Engineer: What surface of the target does this binder cover? The target is the septum site-determining protein MinC from Holdemania, possibly a single domain of it.

Target sequence: MGTVKIIGQNSGLTIRMDCRQWQDQAVELEAKLRLLKTRDGHPAEVFFDSDPGAERLKQLFEILQATGCVCRGLYIQKKPEVPGNLTVIREPLRAGEPIQLEGAAVLLHDVRQPIQIEMRGSGPLIVLGTVAGQIRLLDPACQLIAMGLDHARVKISDSDWQNLTNFAKVCVYYENQRCMSLSLKEEEVWQG

Starting minibinder, 90 residues: NDYYSYSQEEIEMLKNGKSLGDVYKFRREKYIEMGSTARHEGKVDQLLFFISQLEESDEYSEKDRNIIVSGIKDFRALLKKIVEKSSDDN

Here is the predicted structure of the unmutated complex.
């Protein structure tokens, strides 16, 4: 169980928060800041171990304001995905009921029409081949990574269905209620 | 450890009740791929973990393992390039 760390320096306070222990840490932070008797407008930098979310940020700013501190820096740790098991599907896919995947998966074959895949976890869904079928990724953190797209129908979270074609290696990801794609083009055409 | 940092304007947005998603949308008007960089970086690390898991597994023939690992390495490189482009813009 982590505690909030407050380090006082001439330049201001450095505050480190653990989002898993937020309720206890918020109470501790406020108590510690009140004991410091900081002057009004005292600068503070806040470091989070992960994305705190809007409610925790609101509470943080309320605590800082109540104790006379001003947030001069906000830092959120770049956190890798929690490791999970990778499912490898070595057999060619069959048309039929949508294929249900719960977590990260690698498919060794093309996803041809009329194959349908639905993934419920944060993925990624990796296709070592071309996608021409239908892909639905329920979690906006999930990404489709493929050798190519050939009129693939893709939906991520609350996006619309989009028809995507890209003959280079591609990453399809969610942003602003849309499927976005990025690829390595041209450079790879002449690799010999 | 690496951290995402926020400008004073972005901190003020958050102080006034905007979400991190709102801040990332604001960045997008000035920068490419606001918000997605963290997800791509997370996947870069996750793919490295999967490579290690595959290399330790007895489940696959050497041929199959090499195909899968090579493919994942290529995708990891793609994602790293995407992250590097986004970091230059932020």
């Amino acid at each position: 169980m982590g505690t909030v760390k407050i380090i006082g320096q001439n330049s201001g306070l450095t505050i480190r928060m653990d989002c898993r222990q937020w309720q206890d840490q918020a109470v501790e932070l406020e108590a510690k800041l009140r004991l410091l008797k900081t002057r009004d407008g005292h600068p503070a930098e806040v470091f989070f171990d992960s994305d705190p979310g809007a409610e925790r940020l609101k509470q943080l700013f309320e605590i800082l304001q109540a104790t006379g501190c001003v947030c001069r820096g906000l830092y959120i740790q770049k956190k890798p995905e929690v490791p999970g098991n990778l499912t490898v599907i070595r057999e060619p896919l069959r048309a039929g009921e949508p294929i249900q995947l719960e977590g990260a998966a690698v498919l060794l074959h093309d996803v041809r029409q009329p194959i349908q895949i639905e993934m419920r976890g944060s993925g990624p869904l990796i296709v070592l081949g071309t996608v021409a079928g239908q892909i639905r990724l329920l979690d906006p953190a999930c990404q489709l990574i493929a050798m190519g797209l050939d009129h693939a129908r893709v939906k991520i979270s609350d996006s619309d269905w989009q028809n995507l074609t890209n003959f280079a290696k591609v990453c399809v990801y969610y942003e602003n209620q849309r499927c976005m794609s990025l690829s390595l083009k041209e450079e790879e055409v002449w690799q010999g | 450890n690496d951290y995402y940092s926020y400008s004073q304007e972005e901190i003020e947005m958050l102080k006034n009740g905007k979400s991190l998603g709102d801040v990332y949308k604001f960045r997008r008007e000035k920068y490419i791929e606001m918000g997605s960089t963290a997800r791509h970086e997370g996947k870069v690390d996750q793919l490295l973990f999967f490579i290690s898991q595959l290399e330790e597994s007895d489940e696959y023939s050497e041929k199959d393992r090499n195909i899968i690992v090579s493919g994942i390495k290529d995708f990891r490189a793609l994602l790293k390039k995407i992250v590097e482009k986004s970091s230059d813009d932020n």

Analyst: It covers two largely hydrophobic patches. The binder's opening loop and helix 1 lie along the target strand around Leu74 and Ile76, beside Phe61. Helices 3 and 4 cover a strand-rich face including target Leu86, Ile126, Ile145 and Tyr173. All structures and binding outcomes here are computed, and none is measured.

Engineer: With the start as the reference, would I11L, E41H and F75M together hurt the binder's grip?

Analyst: Yes, predicted binding weakens sharply. In the reference, binder Ile11 sits against target Phe61 and Leu74, Glu41 has no stable partner, and Phe75 nestles among target Ile126, Leu128, Ile145 and Met147. The variant cannot be placed reliably. Losing the ring from that hydrophobic cluster may matter, but this trial does not isolate it.

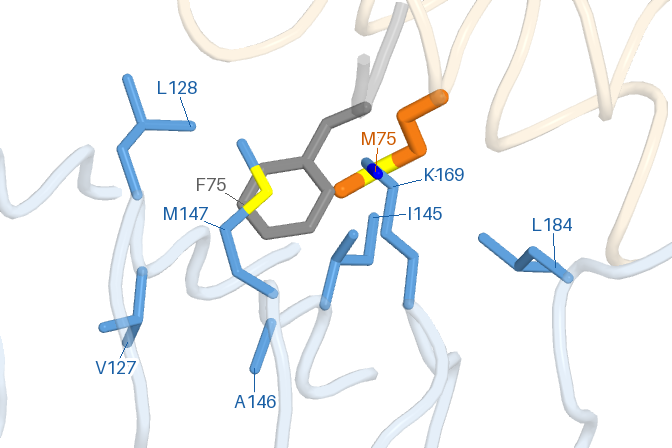
F75M near target Leu128, Ile145 and Met147, with the old side chain gray, the new one orange and target residues blue. In every panel, a dashed line is a polar contact in that particular model; only those that persist from model to model count as bonds in the text.

Engineer: Should I prioritize D2P, R28Y and F49E?

Analyst: No, expected binding falls steeply. Binder Asp2 makes a backbone hydrogen bond with target Lys78, while the other mutated positions have no steady contacts. The variant's placement is uncertain. Proline restricts the backbone and lacks an amide hydrogen, so it could disturb that pairing, though the other mutations may contribute.

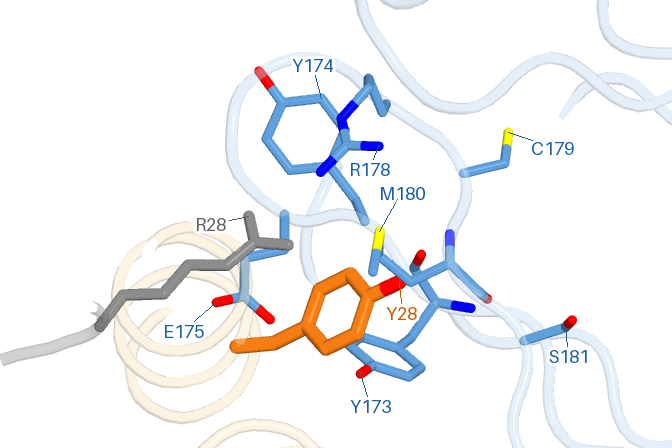
R28Y, overlaid on the reference pose, with target Tyr173, Tyr174 and Glu175.

Engineer: I11W, L14T and E59D would impair recognition of the target. True?

Analyst: True, modelled recognition is badly impaired. Binder Ile11 and Leu14 share target Phe61, and binder Glu59 only grazes target Arg90. No dependable arrangement emerges afterward. Tryptophan may crowd the helix 1 contact, while threonine offers it less hydrophobic surface.

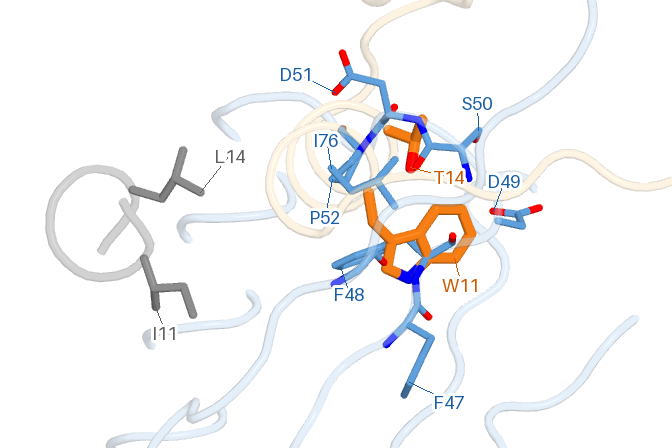
I11W and L14T, overlaid on the reference pose, with target Phe47, Phe48, Tyr75 and Ile76.

Engineer: What verdict would you give Y3F, Q46F and L78V?

Analyst: Unfavourable; predicted binding goes far down. Binder Tyr3 hydrogen-bonds to target Arg16, Gln46 to the backbone of target Gly123, and Leu78 rests against target Val170 and Leu184. The new contacts are unresolved, but neither phenylalanine side chain can make those bonds, and valine has less reach.

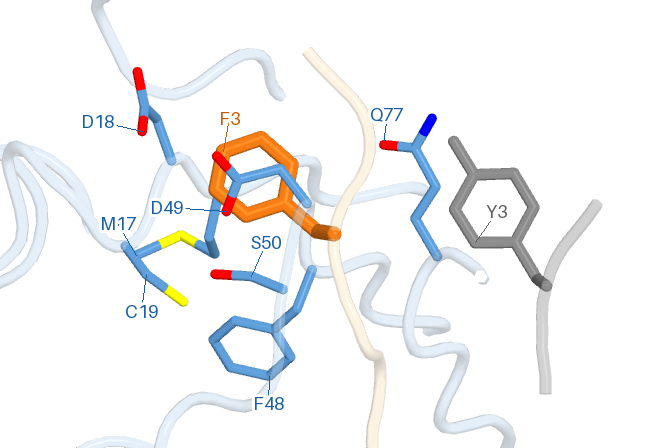
Y3F, overlaid on the reference pose, with target Met17, Phe48 and Gln77.

Engineer: Would I72V alone loosen the grip?

Analyst: Yes, computed binding is much weaker. Binder Ile72, on helix 4, touches target Ile126, and the valine variant has no trustworthy pose. Removing a methyl group may leave a gap, though that hardly explains so large a loss.

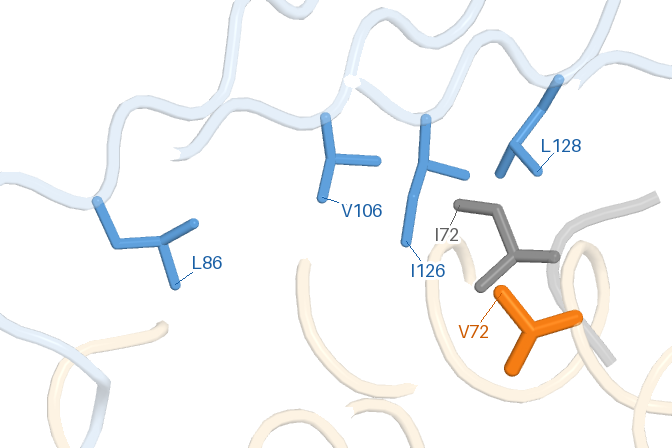
I72V with target Leu86, Val106, Ile126 and Leu128.

Engineer: Does a variant with L14W, L54F and L78R deserve priority?

Analyst: No, predicted binding drops heavily. These binder leucines meet target Phe61, Leu86 and Leu184, respectively, and their replacements cannot be located with confidence. Bulkier rings or a charge in a hydrophobic contact could each be responsible.

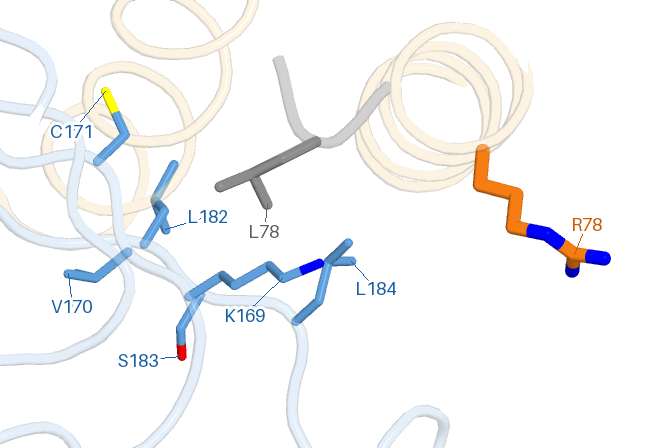
L78R, overlaid on the reference pose, with target Lys169, Val170 and Leu184.

Engineer: S36D would impair recognition. True?

Analyst: True, and severely in the prediction. Binder Ser36, on helix 3, lies against target Tyr173. The variant has no settled placement; perhaps a larger, charged side chain is poorly accommodated beside that ring.

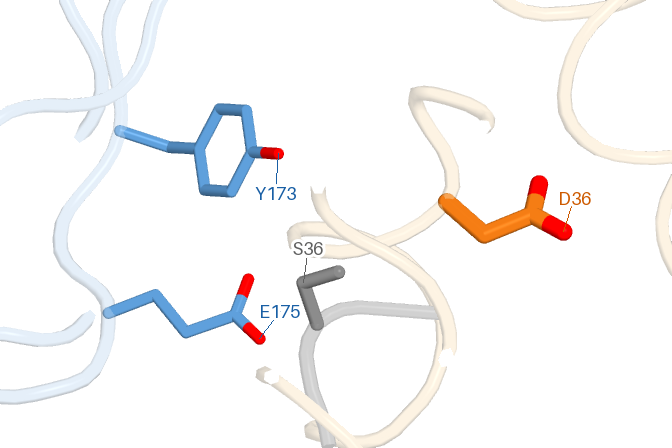
S36D, overlaid on the reference pose, with target Tyr173 and Glu175.

Engineer: What is your verdict on Q46M?

Analyst: Unfavourable; expected binding is far lower. Binder Gln46 hydrogen-bonds to the backbone of target Gly123. Methionine's position is uncertain, but it has similar length and no amide, which suggests the polar tip matters here.

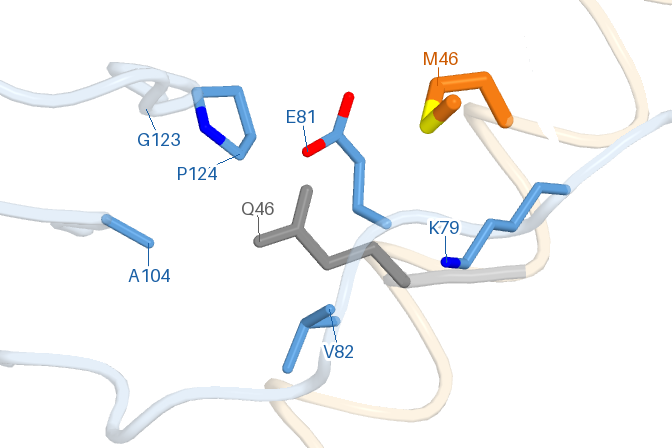
Q46M, overlaid on the reference pose, with target Ala104, Gly123 and Pro124.

Engineer: Would Q8D, H40W and L54M hurt the grip?

Analyst: Yes, modelled binding weakens greatly. Binder Gln8 bonds to the backbone of target Arg72, His40 bonds to target Gln143 beside Tyr173, and Leu54 touches target Leu86. No reliable complex results. Aspartate may be too short, or tryptophan too large, to preserve those hydrogen bonds.

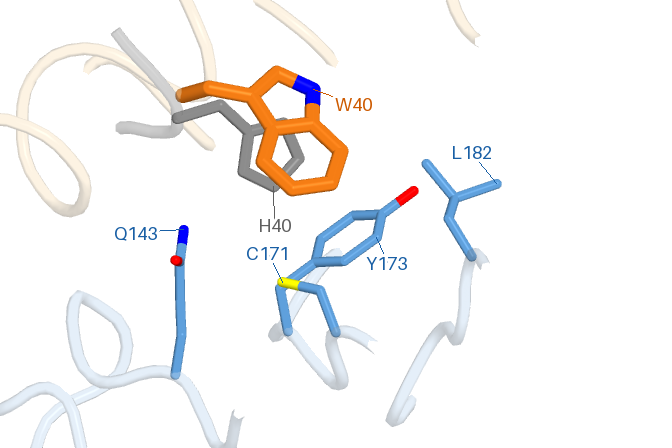
H40W, overlaid on the reference pose, with target Gln143, Tyr173 and Leu182.

Engineer: Should I prioritize Y60R?

Analyst: No, predicted binding falls a long way. Binder Tyr60, in a loop, leans on target Val88 and Arg90. Where arginine would sit is unclear, but it plausibly gives up the ring's packing and brings like charges together.

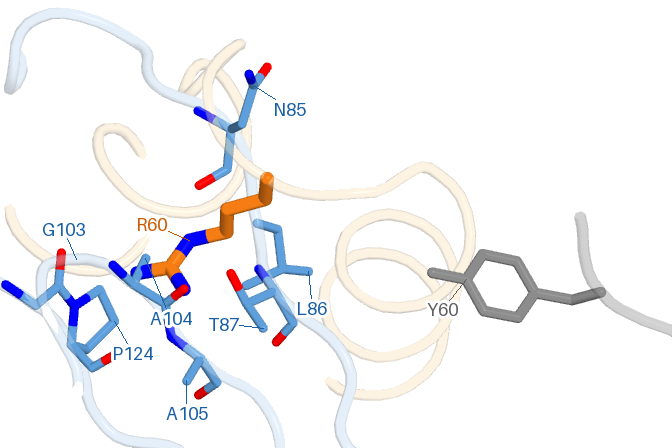
Y60R, overlaid on the reference pose, with target Asn85, Leu86 and Thr87.

Engineer: D64E would impair recognition. True?

Analyst: True, computed recognition is much poorer. Binder Asp64 forms a salt bridge with target Arg90, and the variant lacks a credible pose. Glutamate keeps the charge, so the contacts do not explain the size of the drop.

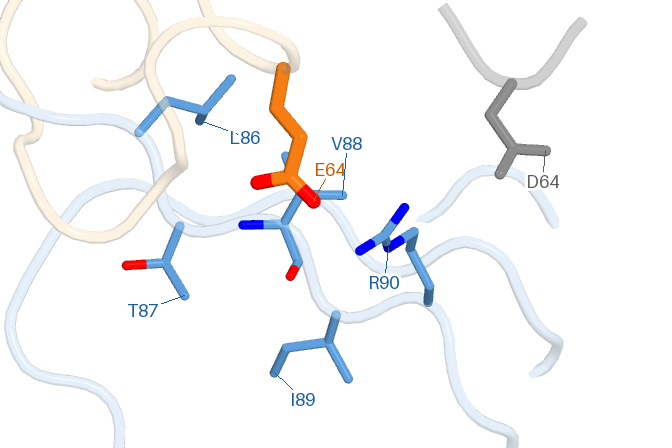
D64E, overlaid on the reference pose, with target Val88 and Arg90.

Engineer: How would you judge I11W, L14A and G71A?

Analyst: Unfavourable; predicted binding goes down sharply. Binder Ile11 and Leu14 cover the patch around target Phe61, while Gly71 just brushes target Leu128. The new contacts cannot be assigned. Both variants containing I11W fare badly, but both also shorten Leu14, so the cause remains ambiguous.

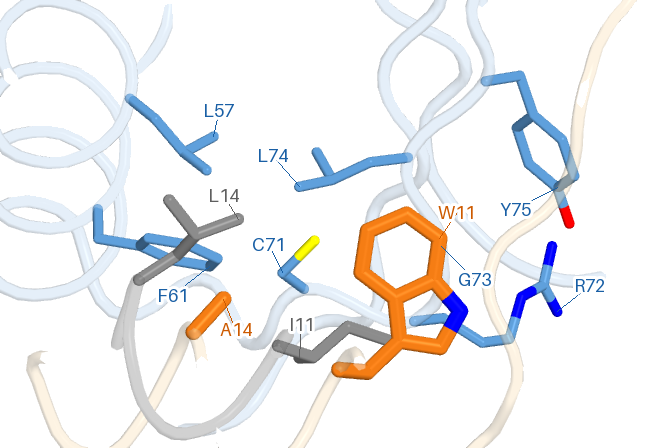
I11W and L14A with target Leu57, Phe61 and Leu74.

Engineer: Would K43T hurt the grip?

Analyst: No, it is predicted to improve it greatly. Binder Lys43, on helix 3, bonds to the backbone of target Ser122 and lies against Pro124 and Gln143. Thr43 instead hydrogen-bonds to Gln143. On helix 4, binder Leu79 gains contact with target Leu184, and Lys85 gains a salt bridge with target Glu187. The shorter polar side chain may let both helices seat better. This variant becomes the reference.

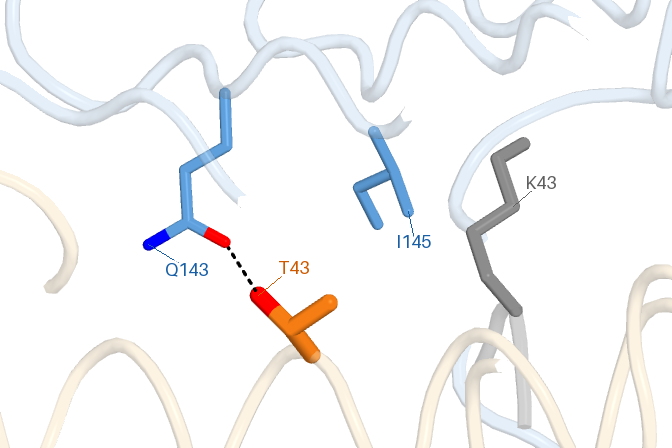
K43T, with the old binder overlaid on the new pose, beside target Gln143 and Ile145.

Engineer: On that background, should I prioritize N1R, Y6W and I72E?

Analyst: No, expected binding falls dramatically. In the reference, binder Asn1 touches target Gln77, Tyr6 pairs its backbone with target Leu74, and Ile72 meets target Ile126. The variant cannot be positioned dependably. Burying glutamate beside Ile126 is a plausible cost, though the mutations are not separated.

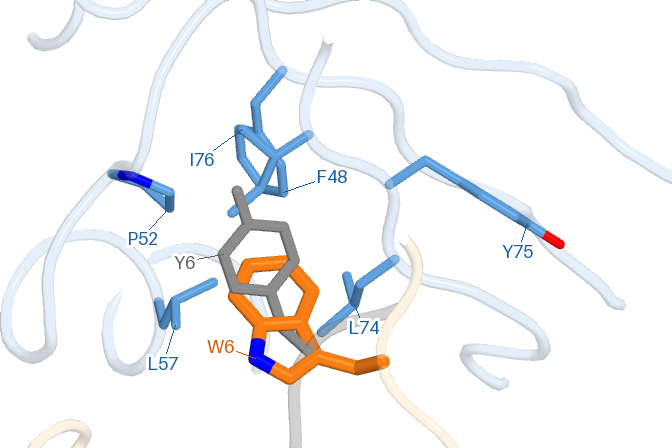
Y6W with target Leu57, Leu74 and Ile76.

Engineer: Y6P, L20Y and L54I would impair recognition. True?

Analyst: Not true; predicted recognition improves. Binder Pro6 still touches target Leu74 but gives up tyrosine's backbone bond to it and the contact with Ile76. Binder Tyr20 keeps leucine's contact with target Leu57, reaches Gly53 and hydrogen-bonds to Asp51. Binder Ile54 stays on target Leu86.

Elsewhere, binder Tyr4 gains packing with target Ile76, Gln53 with target Leu86, and the Glu59 backbone bonds to target Arg90. Binder Asp64 loses its bridge to Arg90, and Ile68 leaves target Val106. The gains apparently outweigh the losses, although no single mutation can take the credit. All three join K43T in the reference.

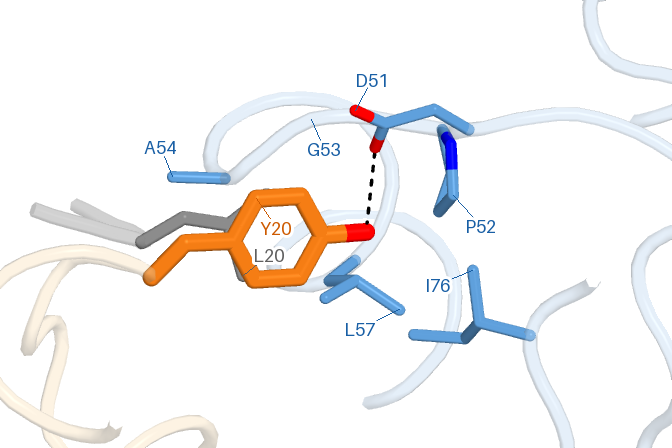
L20Y with target Asp51, Gly53 and Leu57.

Engineer: What verdict would you give K85S?

Analyst: Neutral; modelled binding is about flat. Binder Lys85 forms a salt bridge with target Glu187, whereas serine has no lasting partner. Binder Glu59 meanwhile gains a bridge with target Arg90. That may compensate, or the original bridge may contribute little. The reference keeps Lys85.

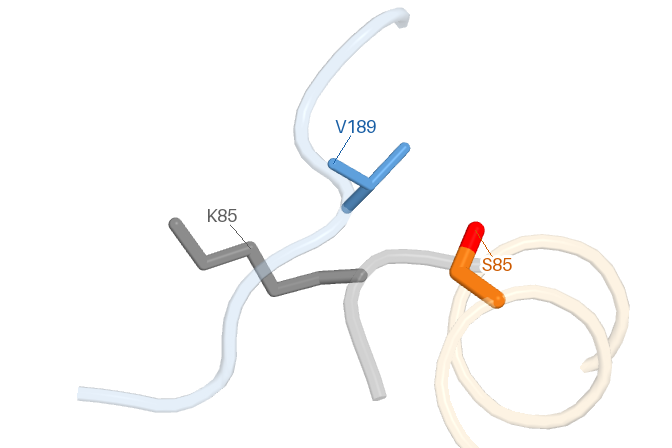
K85S, with the old binder overlaid on the new pose, near target Val189.

Engineer: Which design is best overall?

Analyst: The one carrying Y6P, L20Y, K43T and L54I. Its predicted binding is far better than the start's, and its interface is modelled with confidence.

Its sequence: NDYYSPSQEEIEMLKNGKSYGDVYKFRREKYIEMGSTARHEGTVDQLLFFISQIEESDEYSEKDRNIIVSGIKDFRALLKKIVEKSSDDN

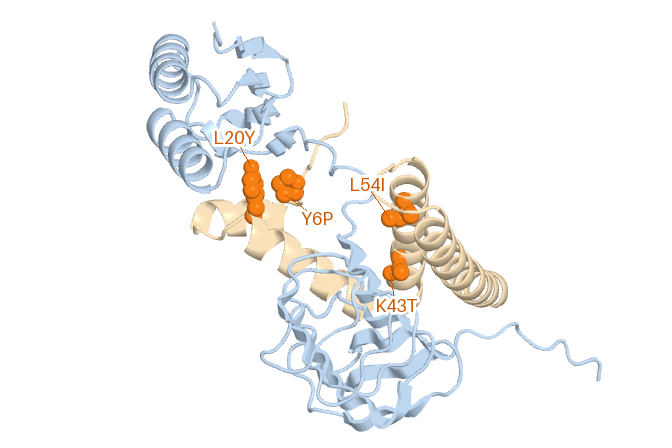
The whole final complex, with the target pale blue, the binder pale orange and side chains that differ from the start as orange spheres.

Engineer: What does this target want from a binder?

Analyst: The predictions favor hydrophobic cover on both patches. On one, binder Ile11 and Leu14 meet target Phe61, while the backbones of binder Asp2 and Tyr4 pair with target Lys78 and Ile76. On the other, binder Phe50, Ile54, Ile72 and Phe75 cover the surface from target Leu86 through Ile126 to Met147. Binder Tyr60 rests on target Val88, and binder Leu78, Leu79 and Ile82 gather around target Leu184.

Around that packing, they favor polar groups with suitable reach. The clearest is a short threonine at binder position 43, sharing target Gln143 with binder His40. Binder Ser36 beside target Tyr173 and Gln46 at the target's Gly123 backbone are worth keeping. Binder Tyr20, reaching target Asp51, is supported only as part of a combination. The salt bridges from binder Asp64 and Lys85 look dispensable in the improved designs.

The predictions disfavor aspartate at binder position 36, methionine at 46, arginine at 60, glutamate at 64 and valine at 72, and, less certainly, large size changes at 11 and 14. Those losses all arise on the starting design, which may be marginal enough to exaggerate small defects.